Side-chain requirements of a nanobody designed against a Xanthomonadaceae SPOR domain

A phenylalanine set in a loop between two glycines was the most distinctive residue of the site examined here. It belongs to the target, a SPOR domain-containing protein from Xanthomonadaceae, of which the sequence below may represent a single domain.

Target sequence: MGILLQVASFASRENANRALSQLASAGIVGASVSDIVSGGRTLWRLRVAAEDHGRATELASRIAGLGFGRPQIVKD

Starting nanobody: EVQLQASGGGFVQPGGSLRLSCAASGYTLSNYNVGWFRQAPGKEREFVSAIRNGRSDTTYYADSVKGRFTISRDNSKNTVYLQMNSLRAEDTATYYCAPIWKLNPENLLDSVDYWGQGTQVTVSS

The two are predicted to dock like this:
Amino acid sequence: MGILLQVASFASRENANRALSQLASAGIVGASVSDIVSGGRTLWRLRVAAEDHGRATELASRIAGLGFGRPQIVKD
Amino acid sequence: EVQLQASGGGFVQPGGSLRLSCAASGYTLSNYNVGWFRQAPGKEREFVSAIRNGRSDTTYYADSVKGRFTISRDNSKNTVYLQMNSLRAEDTATYYCAPIWKLNPENLLDSVDYWGQGTQVTVSS
Repeated sequence: MGILLQVASFASRENANRALSQLASAGIVGASVSDIVSGGRTLWRLRVAAEDHGRATELASRIAGLGFGRPQIVKD
Repeated sequence: EVQLQASGGGFVQPGGSLRLSCAASGYTLSNYNVGWFRQAPGKEREFVSAIRNGRSDTTYYADSVKGRFTISRDNSKNTVYLQMNSLRAEDTATYYCAPIWKLNPENLLDSVDYWGQGTQVTVSS
């Protein structure tokens, strides 16, 4: 069963894509941007899939080390 | 509507205190780094303080406010606070809170995703 880490949520798709590119450049695979409507606006959610909790913990530490805040585990 | 709103500003004498609040709808603030910024008339917006997302109490302050301002988070109220003590005339500004998607100390303004309305703080006798 997979674990989903949310790195950030953006009002700007351009900023979400810039952040996604930075994760990819750092060798972080499995990142994606998906939209959701919240409060009448589209939000762009940057998320990374992890295989299990151990991998999620490792990925969260790596992402935090790049200057992003520590990702939170989310459920869909 | 997704919006970060700063509130709690007002008039205060030098040496006084104010507490600003940053509230959001559509955002779970504990999932984001949140920053306080300020802009005085005729000046560029500048960084004041930030708090890292998650359970850590990792906080950051501009040198001009260290020891006087304290940023904090109350996740049960989805709110970030800026406690401002020992206020000085040079702290007079409109104060903004904003989500910061990457903590880059030299370019924090470049990592602001979205600006909301600010709250005016005026320090004068």

All structures were computer models, and each effect on binding was predicted from them rather than measured. Residues are numbered sequentially along each chain, not by an antibody convention. Every candidate was made from the best design so far and compared with it, and all mutations were in the nanobody, here called the binder. The starting design could not be placed reliably on the target, so no contacts could be assigned to its residues.

1. The first candidate changed Asn53 to Leu in CDR2, at a residue with no established partner on the target. The mutation was predicted to be neutral and was not kept. Replacing a polar amide with a hydrophobic side chain left the binder's placement uncertain.

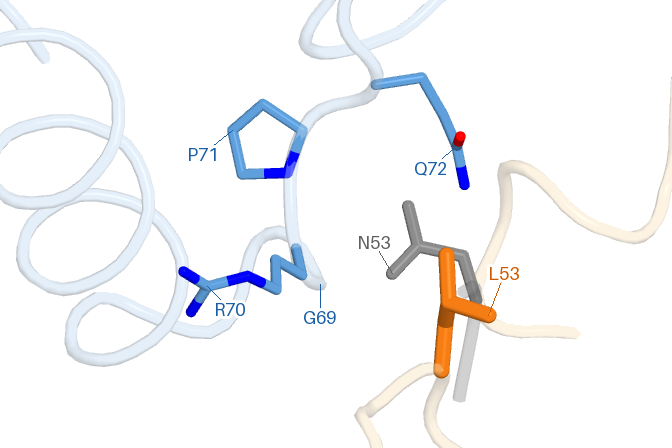
Binder Asn53 to Leu, with the old side chain in gray, the new one in orange and target residues Gly69, Arg70, Pro71 and Gln72 in blue. Here and below, any dashes link polar atoms that lie close in one sampled model; only those that persist from model to model count as bonds in the text.

2. In CDR1, Asn31, whose contacts were likewise unknown, was changed to Gln. The predicted effect was again neutral, and the starting design was retained. Glutamine carries the same amide on a longer side chain, but the added reach produced no dependable interface.

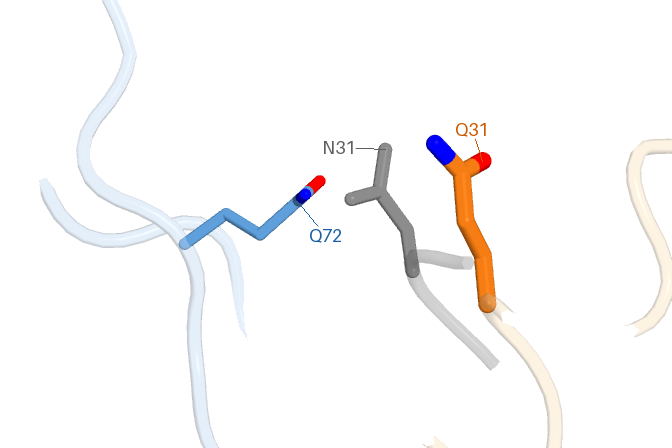
Binder Asn31 to Gln, shown with target Gln72.

3. Tyr32 to Arg exchanged an aromatic CDR1 residue of undetermined role for a flexible, positively charged one. This candidate was predicted to bind about as well as the start and was set aside. Its position on the target remained unresolved.

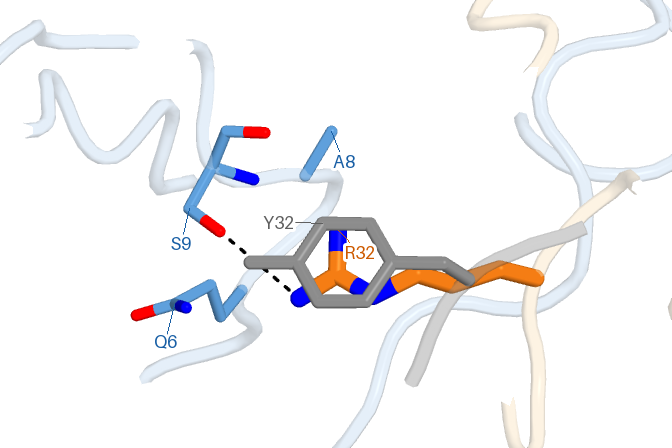
Binder Tyr32 to Arg, shown with target Gln6, Ala8 and Ser9.

4. Position 53, still without known contacts, was revisited with Asn53 to Thr. The prediction was neutral, and asparagine stayed. A small side chain bearing a hydroxyl did no more than leucine to settle the binder on the target.

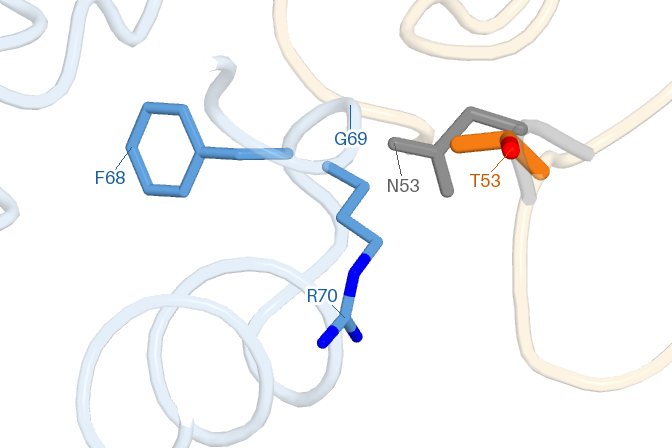
Binder Asn53 to Thr beside target Phe68, Gly69 and Arg70, with the old binder superimposed on the new pose.

5. This candidate combined Tyr32 to Glu in CDR1 with Asp113 to Gly in CDR3, neither original residue having an assignable contact. Together the mutations were predicted to be deleterious, and both were discarded. No reliable complex emerged, and the effects of losing the aromatic ring and moving a negative charge could not be separated.

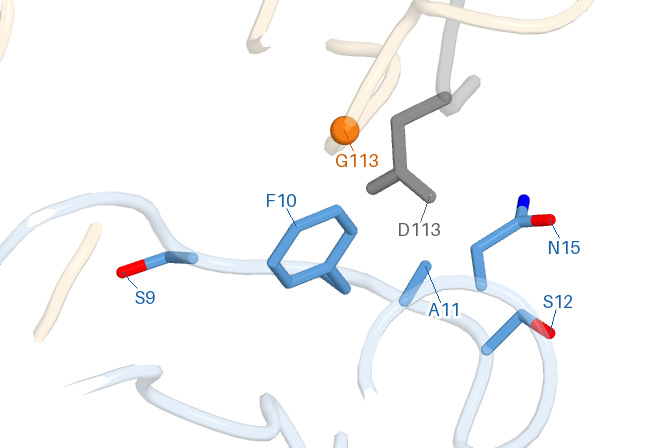
Binder Asp113 to Gly, shown with target Ser9, Phe10, Ala11, Ser12 and Asn15.

6. Leu103 to Met replaced a branched CDR3 side chain, with no defined partner, by an unbranched one of similar size. The exchange was neutral in the prediction and was not adopted. It preserved the hydrophobic character of the position, and the binding mode stayed uncertain.

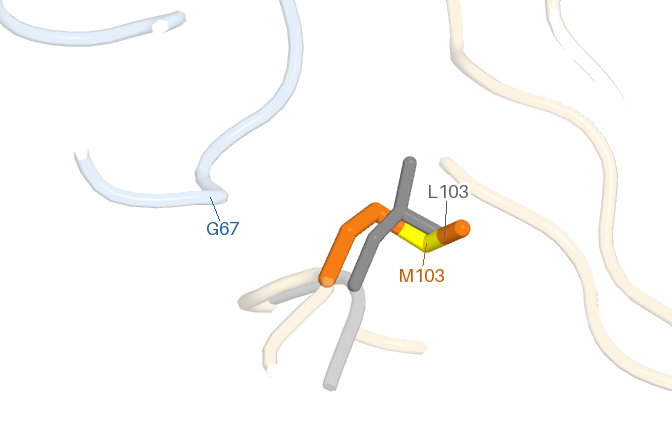
Binder Leu103 to Met, shown with target Gly67.

7. Arg52 to Gly in CDR2 was paired with Lys102 to Gly in CDR3, removing long basic side chains whose contacts were undetermined. The predicted outcome was deleterious, so the start remained the best design so far. Glycine offers no side chain for packing and makes loops more flexible, either of which may have mattered, but no trustworthy model showed which position was responsible.

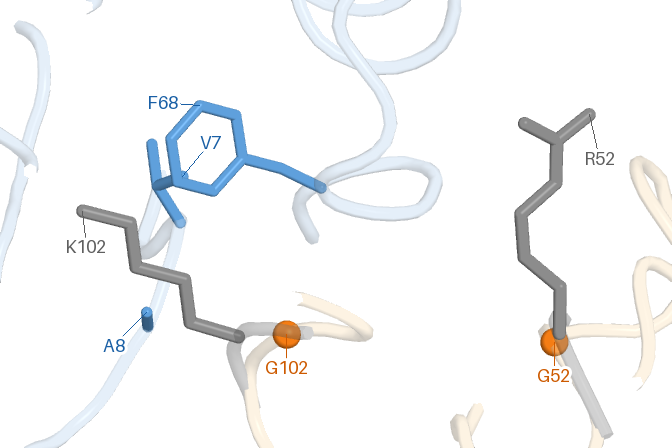
Binder Arg52 to Gly and Lys102 to Gly beside target Val7, Ala8 and Phe68, with the old binder superimposed on the new pose.

8. Asn31 to Phe introduced an aromatic ring at a CDR1 position that still had no known partner. Predicted binding was essentially unchanged, and the mutation was dropped. As with glutamine, the binder found no well-defined orientation.

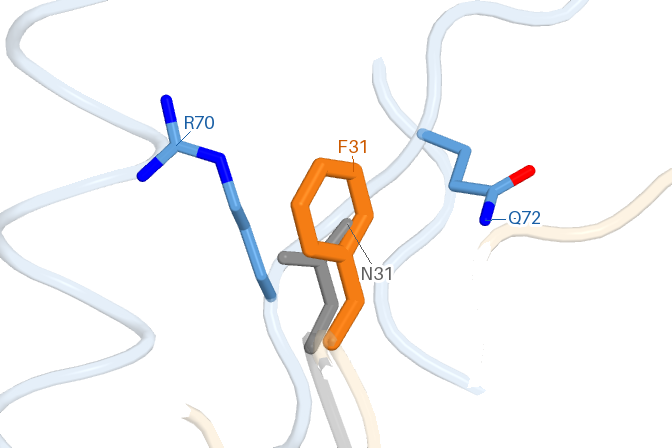
Binder Asn31 to Phe beside target Arg70 and Gln72, with the old binder superimposed on the new pose.

9. The next candidate carried only Asp113 to Ser, at a residue whose interactions had not been resolved. It was predicted to be deleterious and was rejected. The complex remained too uncertain to supply a reason, although the result suggested that a small hydroxyl could not stand in for the carboxylate.

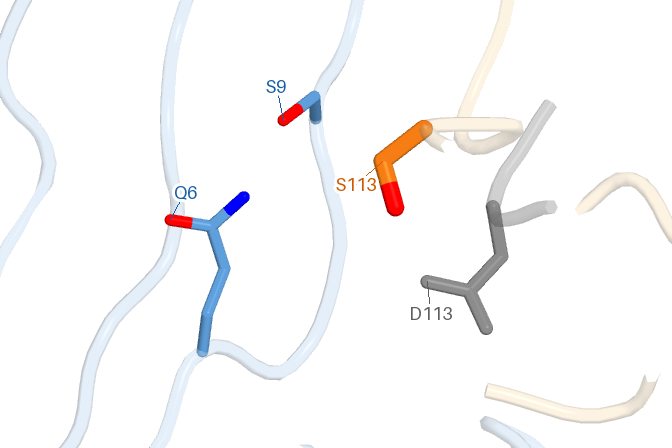
Binder Asp113 to Ser beside target Gln6 and Ser9, with the old binder superimposed on the new pose.

10. Asp113 to Val placed a branched hydrocarbon at the same unresolved position. This mutation too was predicted to be deleterious, and aspartate was kept. Again there were no dependable contacts to inspect, but every candidate lacking Asp113 had fared worse, which pointed to a role for its charge or its ability to accept hydrogen bonds.

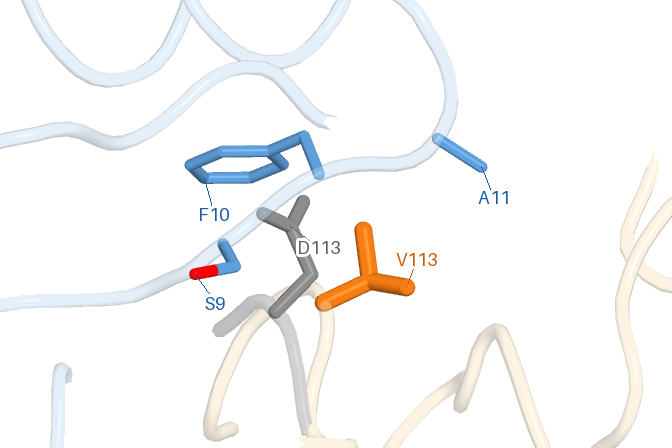
Binder Asp113 to Val beside target Ser9, Phe10 and Ala11, with the old binder superimposed on the new pose.

11. Arg55 to Asp in CDR2 was combined with Ser111 to Tyr in CDR3, both at residues without established contacts. The pair was predicted to be strongly beneficial, and this candidate became the best design so far. The binder now took up a defined position, yet Asp55 made no consistent contact and Tyr111 only grazed target Arg18 and Gln22, so direct contacts did not account for the gain. The charge reversal may have eased repulsion from a site bearing Arg18, Arg41 and Arg70, or the tyrosine may have helped to shape CDR3. Neither mutation was tested alone.

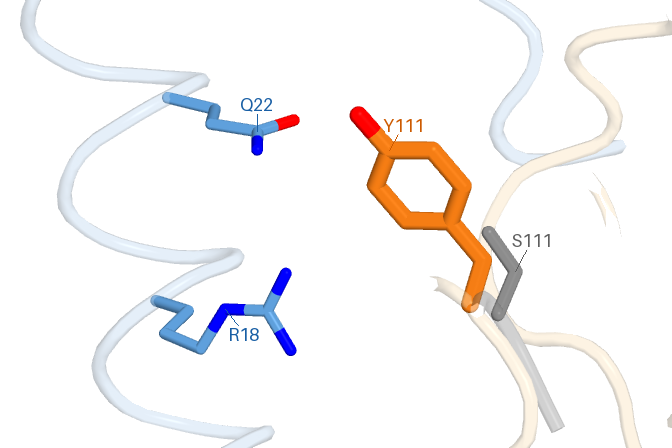
Binder Ser111 to Tyr, shown with target Arg18 and Gln22.

12. On this background, Lys102 to Ile replaced a side chain that hydrogen-bonded to target Gln22 and lay against Gly67 and Phe68. The predicted effect was strongly deleterious, and lysine was retained. Ile102 touched only Phe68. Elsewhere, binder Asn33 lost its hydrogen bond to the Phe68 backbone, Arg52 left target Gly69, and Trp101 left Gln22. A short side chain branching close to the backbone probably could not span the distance between the Gln22 helix and the Phe68 loop.

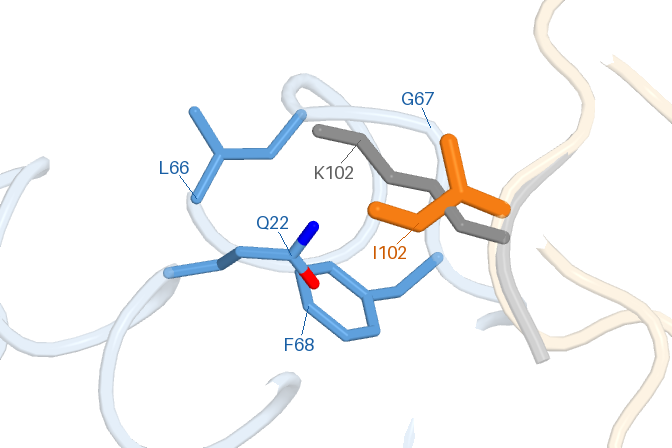
Binder Lys102 to Ile, shown with target Gln22, Leu66, Gly67 and Phe68.

13. Leu103, which formed a main-chain hydrogen bond with the backbone of target Gly67, was changed to Asn. The mutation was predicted to be deleterious and was not carried forward. That bond survived, but binder Asn33 no longer bonded to the Phe68 backbone, and Arg52 and Asn53 both lost contact with target Gly69. A smaller, polar residue may have supported the neighbouring binder loops less well than leucine.

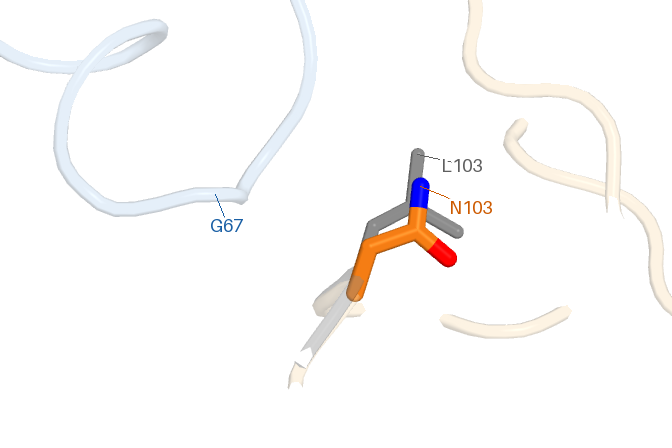
Binder Leu103 to Asn, shown with target Gly67.

14. Leu103 to Thr altered the same residue, again starting from its backbone bond to target Gly67. The prediction was deleterious, and leucine remained. Thr103 kept the bond and added a side-chain hydrogen bond to the Gly67 backbone, while binder Arg52 came to rest on Gly67 and Asp55 formed a salt bridge with target Arg70. These gains did not explain the outcome. Taken with asparagine and the earlier neutral methionine, the result suggested that hydrophobic bulk mattered more here than extra hydrogen bonding.

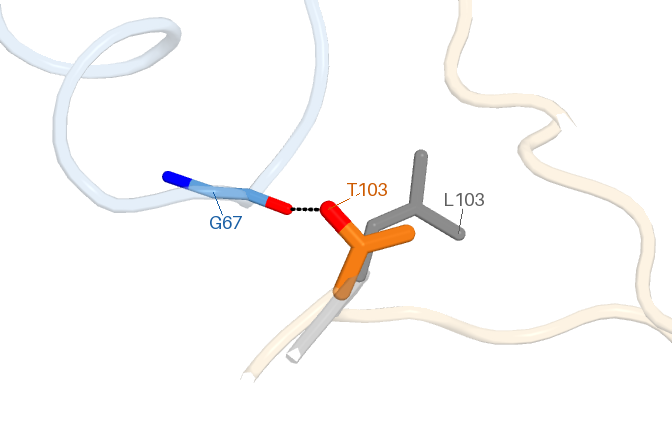
Binder Leu103 to Thr, shown with target Gly67.

15. Lys102 to Phe put an aromatic ring in place of the lysine that bonded to target Gln22 and contacted Gly67 and Phe68. This was predicted to be strongly beneficial and gave a new best design so far. Phe102 gave up the hydrogen bond but packed against Gln22, Leu66, Gly67 and Phe68. The surrounding interface shifted, with new hydrogen bonds from binder Asn31, Asn33 and Arg52 to the backbones of target Arg70, Gly67 and Ala64, respectively. The contacts of Tyr32 with target Ser9, Asn33 with Phe68 and Arg52 with Gly69 were lost. Given the result with isoleucine, hydrophobicity alone was insufficient. The ring probably combined the reach of lysine with a broader nonpolar surface.

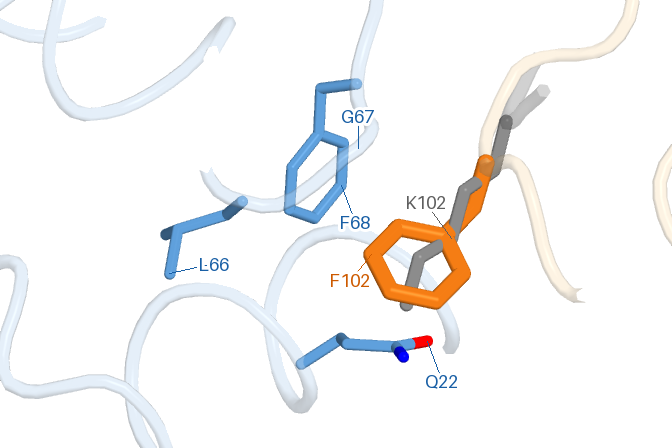
Binder Lys102 to Phe, shown with target Gln22, Leu66, Gly67 and Phe68.

16. With Phe102 in place, Leu103 to Phe changed the adjacent residue, whose contact was still its backbone bond with target Gly67. The mutation was predicted to be beneficial and was carried forward. Phe103 preserved that bond and also packed against Gly67. Binder Asp55 gained contact with target Arg70, while Arg52 lost a hydrogen bond to the Gly65 backbone. Glycine leaves the main chain exposed, and a flat ring probably covered it better than the aliphatic or small polar residues had.

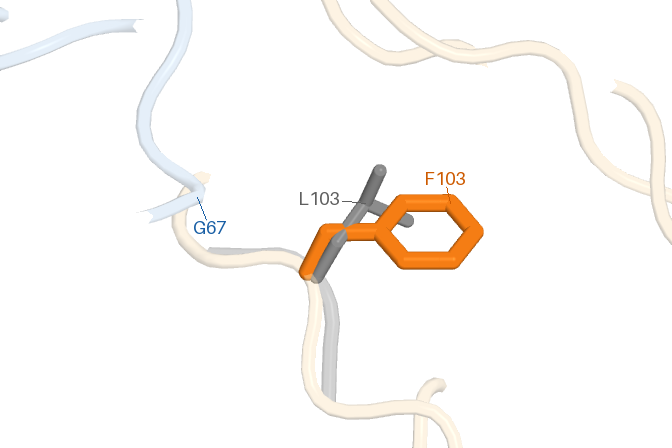
Binder Leu103 to Phe, shown with target Gly67.

17. Asp110 to Gln and Asp113 to Val were introduced together in CDR3. Asp110 had held target Arg18 through a salt bridge and a hydrogen bond from its own backbone. Asp113 had rested against Phe10 and Ala11, hydrogen-bonding to Asn15 and to the backbones of Ala11 and Ser12. The combination was predicted to be strongly deleterious and was discarded. The binder could no longer be placed reliably, probably because glutamine cannot form the salt bridge and the valine side chain cannot accept hydrogen bonds. Valine alone had been unfavourable on the starting design, but the share of each mutation here remained unknown.

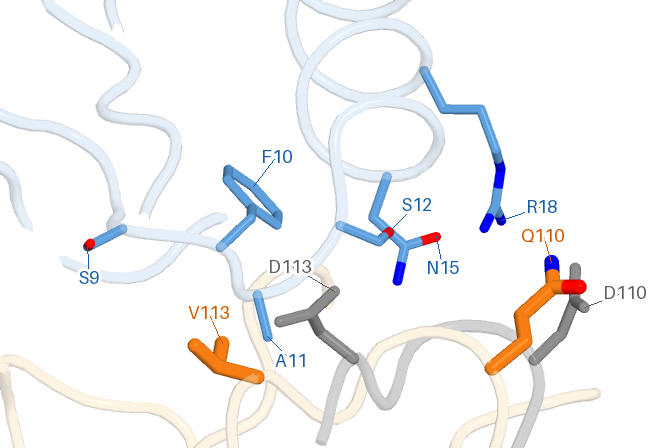
Binder Asp110 to Gln and Asp113 to Val, shown with target Ser9, Phe10, Ala11, Ser12, Asn15 and Arg18.

The best design overall was candidate 16, which carried Arg55 to Asp, Lys102 to Phe, Leu103 to Phe and Ser111 to Tyr. It was predicted to bind far better than the start, and its interface was modelled with confidence.

Final nanobody: EVQLQASGGGFVQPGGSLRLSCAASGYTLSNYNVGWFRQAPGKEREFVSAIRNGDSDTTYYADSVKGRFTISRDNSKNTVYLQMNSLRAEDTATYYCAPIWFFNPENLLDYVDYWGQGTQVTVSS

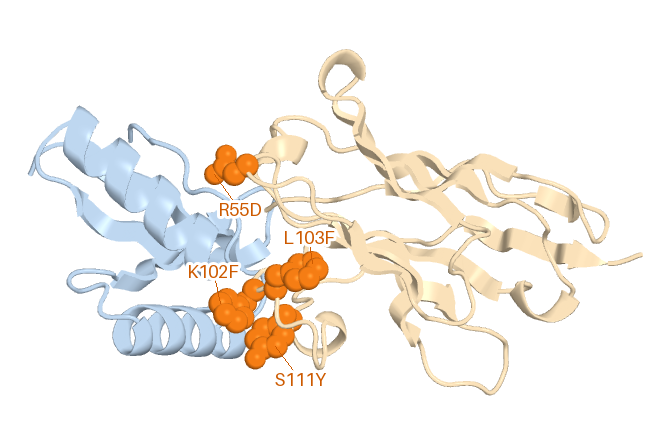
The whole final complex, with the target in pale blue, the binder in pale orange and the side chains that differ from the start as orange spheres.

Against this target, the predictions favoured an aromatic CDR3 core. Binder Trp101, which was never varied, lay against target Phe10, Arg18, Ala19 and Phe68. Position 102 was best served by a ring reaching from Gln22 to Leu66, Gly67 and Phe68, and position 103 by a ring covering Gly67 while its backbone kept the hydrogen bond to that residue.

Around this core, the predictions favoured acidic residues: Asp110 opposite target Arg18, and Asp113 bonding to Asn15 and the Ala11 and Ser12 backbones. In the final model, binder Asp55 and Glu1 also formed salt bridges with target Arg70 and Arg41, respectively, and Tyr114 hydrogen-bonded to Arg41, although none of these was tested in isolation. Polar binder residues Asn31, Asn33, Arg52 and Asn53 engaged the exposed target backbone between Ala64 and Arg70. The neutral results at positions 31, 32 and 53 came before the binder had a defined position, so they said little about what the final interface would tolerate.

The changes to avoid, on these predictions, were a short branched residue at 102, a small polar residue at 103, the joint replacement of Arg52 and Lys102 by glycine, and removal of the Asp113 carboxylate, whether alone or together with that of Asp110.